Reshaping a nanobody against tail completion protein gp17

The starting design is a 120-residue nanobody that lies across the strands and neighbouring loops of tail completion protein gp17 from Erysipelotrichales. Every structure and every change in binding described here is computed, not measured.

Target sequence, possibly one domain of the protein: MLKQFPLTELVKAVQANIQKNTDMRCYDVVPKDAVSPFTYIQVVNVENVDNKTMFMKNHEVWIHVIADSTHSSVPIYKLVQAVEEAMTEDITIPDPFILIMQTDDGLQTIQDEETGEKHAIVVFKFLIAYGFKTKI

Starting nanobody: EVQLVESGGGLVQAGGSLRLSCAASGFSLRIYNTYWYRQAPGKEREWVAAIYINNNTDYADSVKGRFTISRDNSKNTVYLQMNSLKPEDTAVYYCNVEQKFPLFPPRNYWGQGTQVTVSS

Numbering runs sequentially along each chain, with no antibody scheme, and residues belong to the nanobody unless marked as the target's.

In CDR1, Arg30 forms a salt bridge with target Glu60, and Ile31 rests on target Trp62, Thr109 and Ile121. In CDR2, Ile53 meets target Trp62 and Asn54 meets target Val44. CDR3 lays Phe101, Pro102, Leu103 and Phe104 against the target, flanked by the polar contacts of Gln99 and Arg107. Each round alters the parent, meaning the best design so far.

Round 1. Can I order Ile31Trp without worrying about losing binding?

Result: No, predicted binding drops sharply. Ile31 fits against target Trp62, Thr109 and Ile121, whereas the tryptophan variant has no reliable placement on the target. The double ring may be too bulky for this spot. The parent stays.

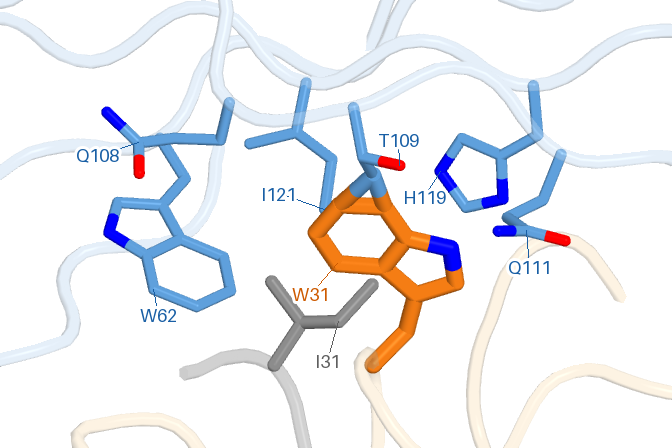
Ile31Trp near target Trp62, Thr109 and Ile121, with the old side chain gray, the new one orange and target residues blue. Each close-up shows one of several predicted models, with close polar atoms joined by dashes; a bond that most other predictions lack is treated as absent in the text.

Round 2. Does Gln99Glu compromise recognition of the target?

Result: Yes, severely, in the prediction. Gln99 hydrogen-bonds to target Gln111, and with glutamate the binding arrangement becomes uncertain. The shape hardly changes, so the likely cause is the lost hydrogen-bond donor, or the new negative charge facing a stretch that includes target Asp112 and Glu113. The swap is dropped.

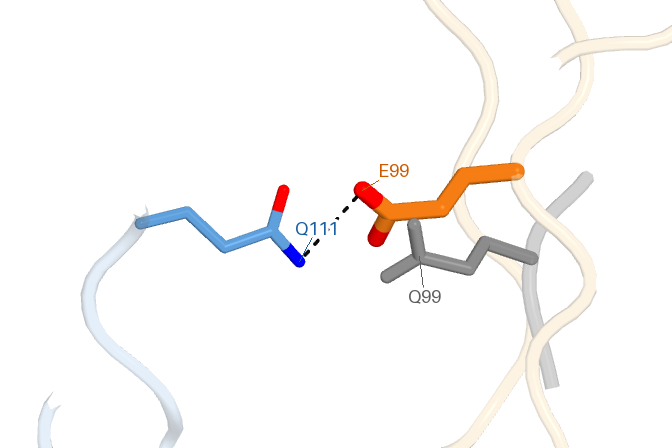
Gln99Glu beside target Gln111.

Round 3. Is Pro105Arg positive, negative or null for affinity?

Result: Positive, the prediction says. Pro105 only grazes target Glu114, while Arg105 lies against it and hydrogen-bonds to it through its own backbone. Proline has no backbone NH to donate, so removing it may matter as much as adding a positive charge near an acidic loop. Phe104 also gains contact with target Glu114, and Asn54 with target Asn45. This becomes the parent.

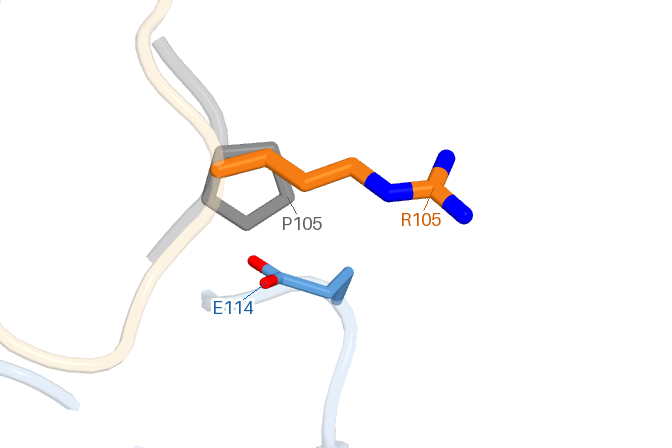
Pro105Arg beside target Glu114.

Round 4. Does Phe104Leu damage binding to the target?

Result: It does; predicted binding suffers badly. Phe104 spreads over target Ile66, Glu113, Glu114, Thr115 and His119, but leucine keeps only Glu113 and His119. The backbone hydrogen bond from Arg105 disappears too. Being hydrophobic is apparently not enough here, and the broad ring probably helps seat its neighbour as well. Phe104 stays.

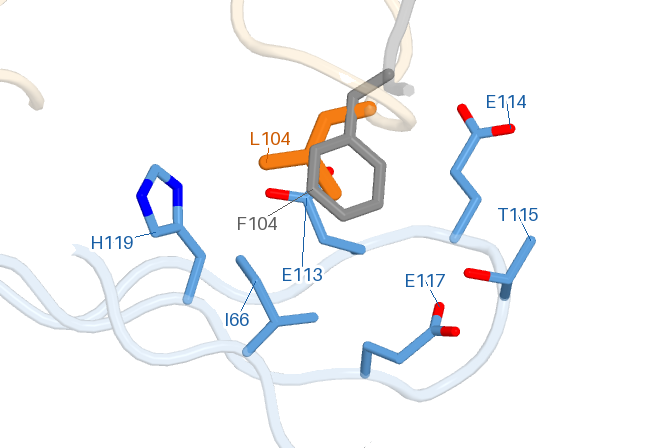
Phe104Leu among target Ile66, Glu113, Glu114, Thr115 and His119.

Round 5. Can I order Leu103Gly and count on keeping binding?

Result: No, binding is expected to drop. Leu103 covers target Val30, Lys32 and Phe38, while glycine makes no lasting contact and may loosen the loop. Arg105 gains a salt bridge to target Glu114 but loses its backbone hydrogen bond, and Phe104 slips off that same glutamate. The parent is kept.

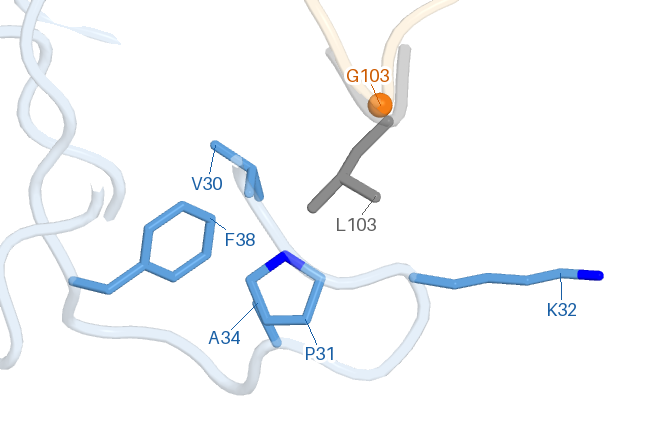
Leu103Gly near target Val30, Lys32 and Phe38.

Round 6. Do Leu103Asp and Phe104Tyr together compromise recognition?

Result: Yes, predicted recognition is badly compromised, and no dependable pose emerges. Aspartate puts a short, charged group where leucine covered target Val30 and Phe38, and tyrosine adds a hydroxyl to the ring lying by target Ile66 and His119. Either could be responsible, and neither is kept.

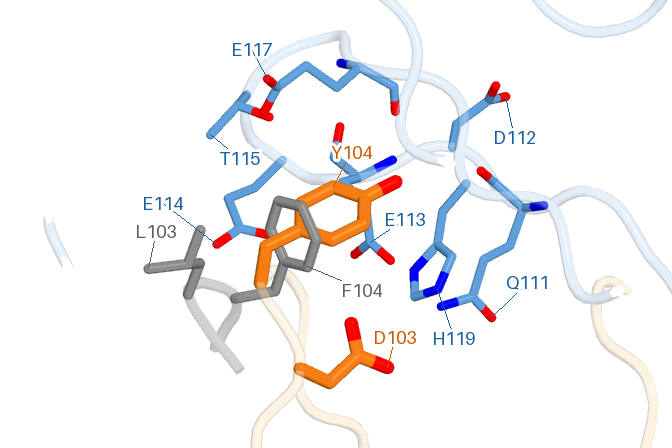
Leu103Asp and Phe104Tyr, overlaid on the parent's pose, near target Glu113, Glu114, Thr115 and His119.

Round 7. How does Asn54Leu with Phe101Tyr rate for affinity: positive, negative or null?

Result: Strongly negative, as modelled. In the parent, Asn54 touches target Val44 and Asn45, and Phe101 sits against target His64, His119 and Ile121. The variant cannot be placed with confidence. The added hydroxyl may lack room, or leucine may suit CDR2 poorly, but the pair does not tell us which. The parent stands.

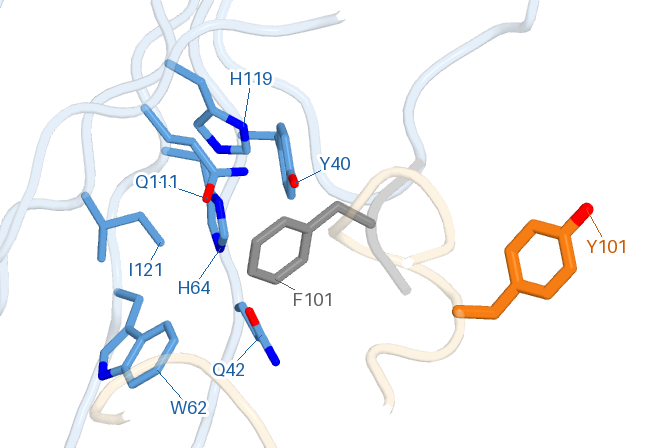
Phe101Tyr, overlaid on the parent's pose, near target Trp62, His64, His119 and Ile121.

Round 8. Does combining Phe101Leu and Arg107Ile damage binding?

Result: It does; computed binding falls steeply, with no trustworthy pose. Arg107 hydrogen-bonds to target Gln111 and the backbone of target Asp112, and forms a salt bridge with target Glu113. Isoleucine's side chain can do none of this. Position 101 loses its aromatic ring at the same time, so the blame cannot be divided. Both swaps are discarded.

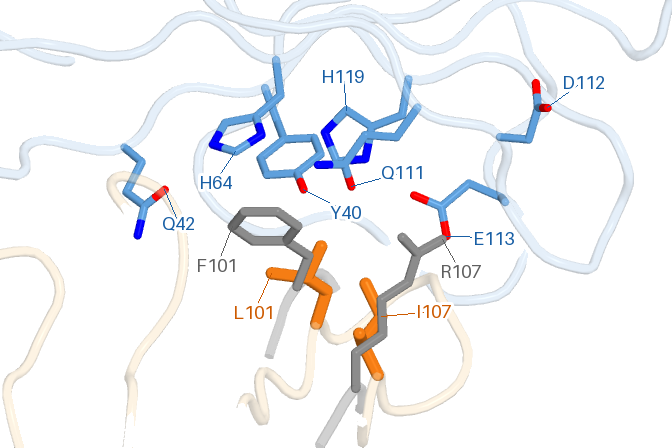
Phe101Leu and Arg107Ile near target His64, Gln111, Asp112, Glu113 and His119.

Round 9. Can I order Ser28Arg with Tyr32Asn without putting binding at risk?

Result: No, predicted binding drops a long way, and the pose is left in doubt. Ser28 only brushes target Thr109, as Tyr32 does target Gln111, so the contacts do not explain the loss. One of these positions may help shape the binding loops. The parent is unchanged.

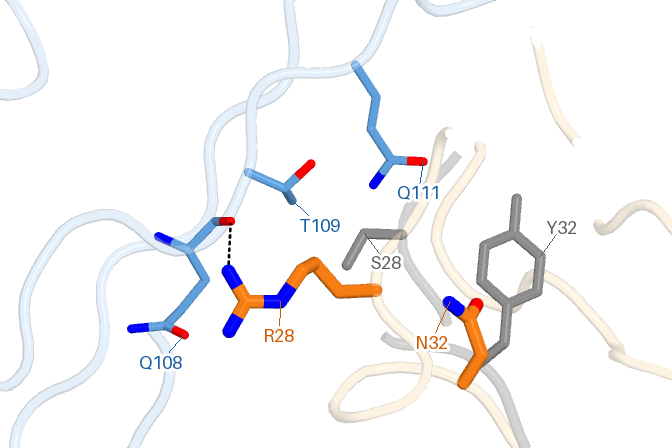
Ser28Arg and Tyr32Asn near target Gln108, Thr109 and Gln111.

Round 10. Does Arg30Val with Asn54Ser compromise recognition?

Result: Yes, heavily, according to the prediction, which finds no convincing placement. Valine cannot reproduce the salt bridge to target Glu60 made by Arg30, which also leans on target Trp62. Serine shortens the side chain that meets target Val44 and Asn45. The lost charge pair is a plausible cause, but it is not tested alone. Neither swap is carried forward.

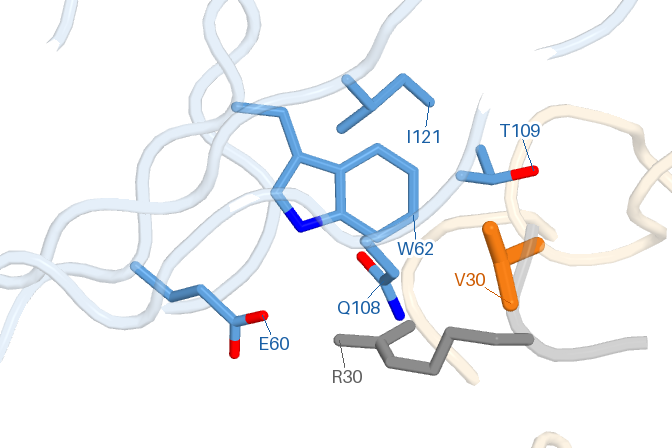
Arg30Val near target Glu60, Trp62 and Gln108.

Round 11. Is Ile53Phe with Leu103Arg positive, negative or null for affinity?

Result: Null, most likely; predicted binding is about the same. Phe53 touches target Val44 and Trp62, just as isoleucine does. Arg103 keeps target Val30 and Phe38, gives up target Lys32, and adds a hydrogen bond to the backbone of target Ala34 and a salt bridge to target Glu117. Its long hydrocarbon stem seems able to stand in for leucine, though the two swaps could be offsetting each other. The parent remains.

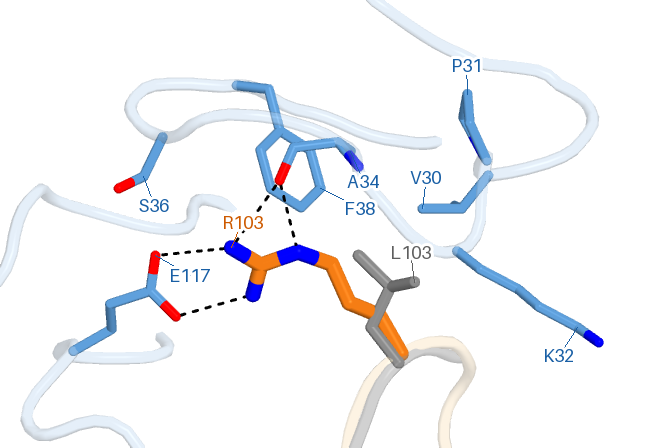
Leu103Arg among target Val30, Ala34, Phe38 and Glu117.

Round 12. Does Ser28Asn with Ile31Thr damage binding?

Result: It doesn't; predicted binding improves. Where serine hardly reached target Thr109, Asn28 hydrogen-bonds to the backbone of target Gln108. Thr31, branched like isoleucine but smaller, keeps target Trp62 and Ile121 while letting go of target Thr109. Arg107 loses its hydrogen bond to target Gln111. The new backbone bond may explain the gain, but the credit belongs to the pair, and both enter the new parent.

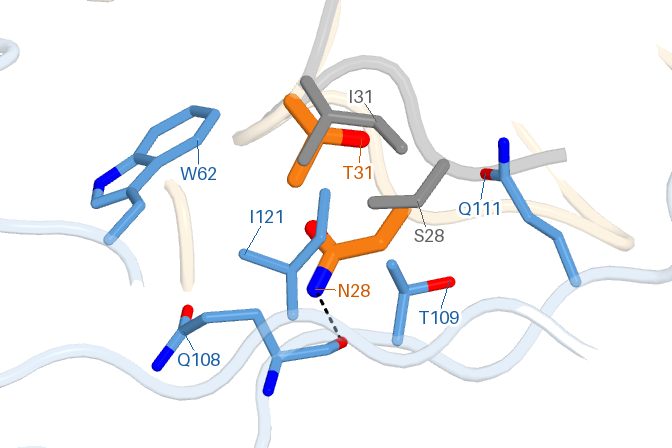
Ser28Asn and Ile31Thr near target Trp62, Gln108, Thr109 and Ile121.

Round 13. Can I order Pro102Phe without fear of losing binding?

Result: No, a large drop is predicted. Pro102 nestles against target Val30 and Tyr40, yet the larger phenylalanine only skims Tyr40. Leu103 loses target Lys32 and Phe104 loses target Thr115, which suggests that proline's rigid ring positions the tip of the loop. Pro102 stays.

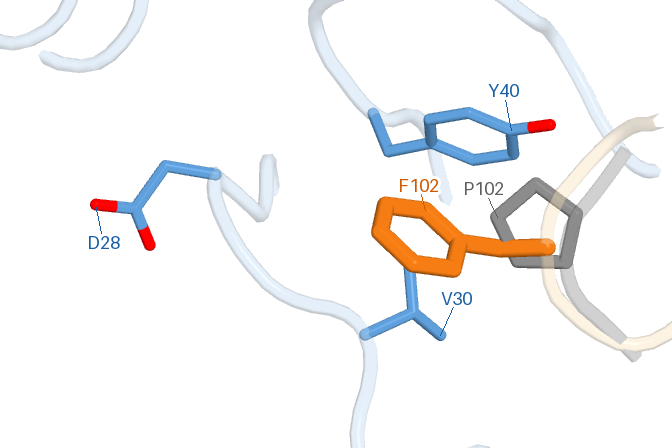
Pro102Phe near target Val30 and Tyr40.

Round 14. Do Thr31Ile and Phe104Leu together compromise recognition?

Result: Yes, modelled recognition is far poorer. The restored Ile31 adds target Thr109 and Gln111 to its contacts, but Leu104 holds only target His119 out of the patch that phenylalanine covers. Ile53, Asn54 and Phe101 also lose contacts. Since Phe104Leu alone causes a large predicted loss in round 4, it is the likelier culprit. The parent is retained.

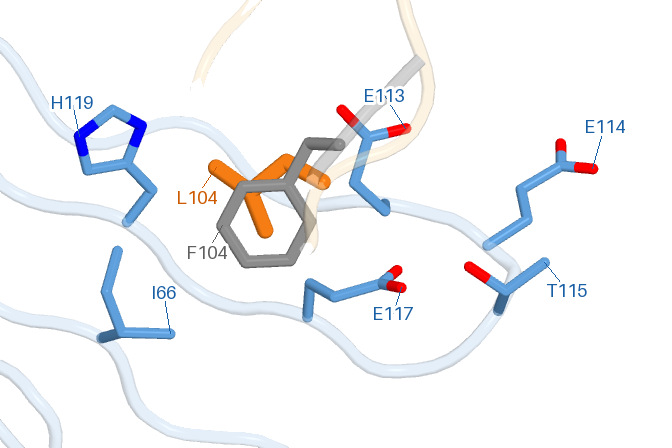
Phe104Leu among target Ile66, Glu113, Thr115 and His119.

Round 15. How does Pro102Thr rate for affinity: positive, negative or null?

Result: Negative, by a wide predicted margin. Threonine loses target Val30 and scarcely meets target Tyr40. Further along, Leu103 leaves target Lys32, Phe104 leaves target Glu114, and the Arg105 backbone hydrogen bond breaks. A small replacement fares much like a large one, which points to proline's hold on the backbone more than to size. The swap is dropped.

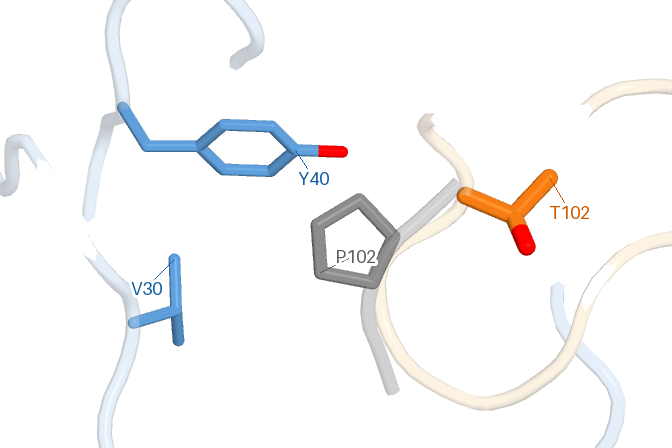
Pro102Thr near target Val30 and Tyr40.

Round 16. Does Phe101Ile damage binding?

Result: It does; binding is predicted to suffer. Isoleucine keeps target His64 and His119 but does not reach target Trp62 and Ile121 as the ring does. Pro102 gains a backbone hydrogen bond to target Tyr40 but loses target Val30, while Asn54 and Leu103 also give up contacts. A flat ring seems to fill this space better, and Phe101 stays.

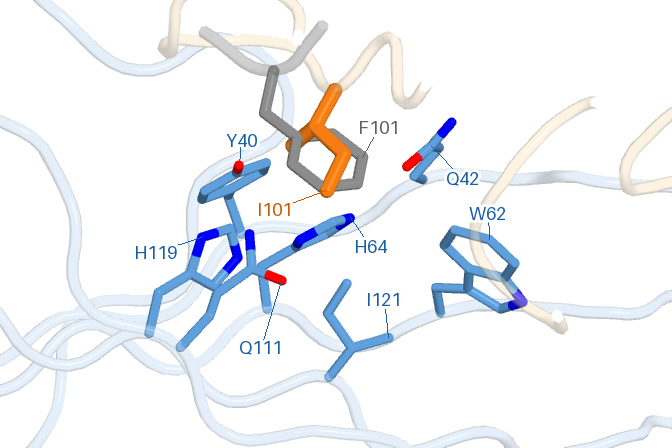
Phe101Ile among target Trp62, His64, His119 and Ile121.

Round 17. Can I order Asn28His with Arg107Leu and expect binding to hold?

Result: No, computed binding falls sharply, and the complex has no credible pose. Histidine may not reproduce the bond from Asn28 to the backbone of target Gln108, and leucine cannot make the polar contacts of Arg107 with target Asp112 and Glu113. Their separate effects are unknown, and the parent stays.

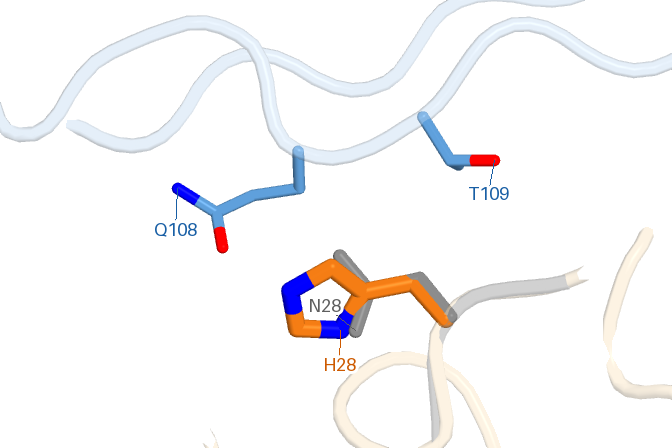
Asn28His, overlaid on the parent's pose, near target Gln108 and Thr109.

The best design overall comes from round 12 and carries Ser28Asn, Ile31Thr and Pro105Arg. Its predicted binding is far better than that of the start, and its interface is modelled with confidence.

Final nanobody: EVQLVESGGGLVQAGGSLRLSCAASGFNLRTYNTYWYRQAPGKEREWVAAIYINNNTDYADSVKGRFTISRDNSKNTVYLQMNSLKPEDTAVYYCNVEQKFPLFRPRNYWGQGTQVTVSS

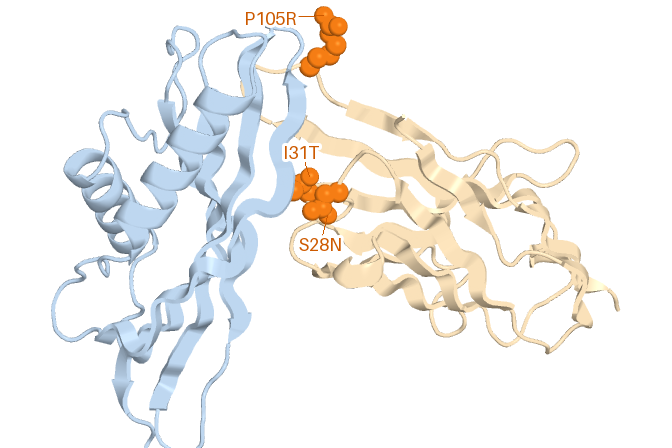
The whole final complex, with the target pale blue, the nanobody pale orange and the side chains that differ from the start as orange spheres.

What does this target want from a binder? The predictions favor a well-shaped hydrophobic CDR3 tip: phenylalanine at 101 against target Trp62, His64, His119 and Ile121, proline at 102 against target Val30 and Tyr40, and phenylalanine at 104 between target Ile66, His119 and the loop around Glu114. Position 103 seems to need enough hydrocarbon to cover target Val30 and Phe38, which leucine supplies and arginine may too.

Around that core, the predictions favor polar partners: neutral glutamine at 99 for target Gln111, and arginine in place of proline at 105 for target Glu114. Arg30 and Arg107, paired with target Glu60 and Glu113, look worth keeping, although they are only replaced alongside other swaps. Asn28 and the compact Thr31 are favored as a pair. In CDR2, position 53 appears to accept isoleucine or phenylalanine against target Val44 and Trp62, while Asn54 is never tested alone.

The predictions argue against tryptophan at 31, glutamate at 99, glycine at 103, replacing Pro102, and trading the rings at 101 or 104 for aliphatic side chains. They also urge caution at 28 and 32, where changing lightly touching residues together brings a large computed loss.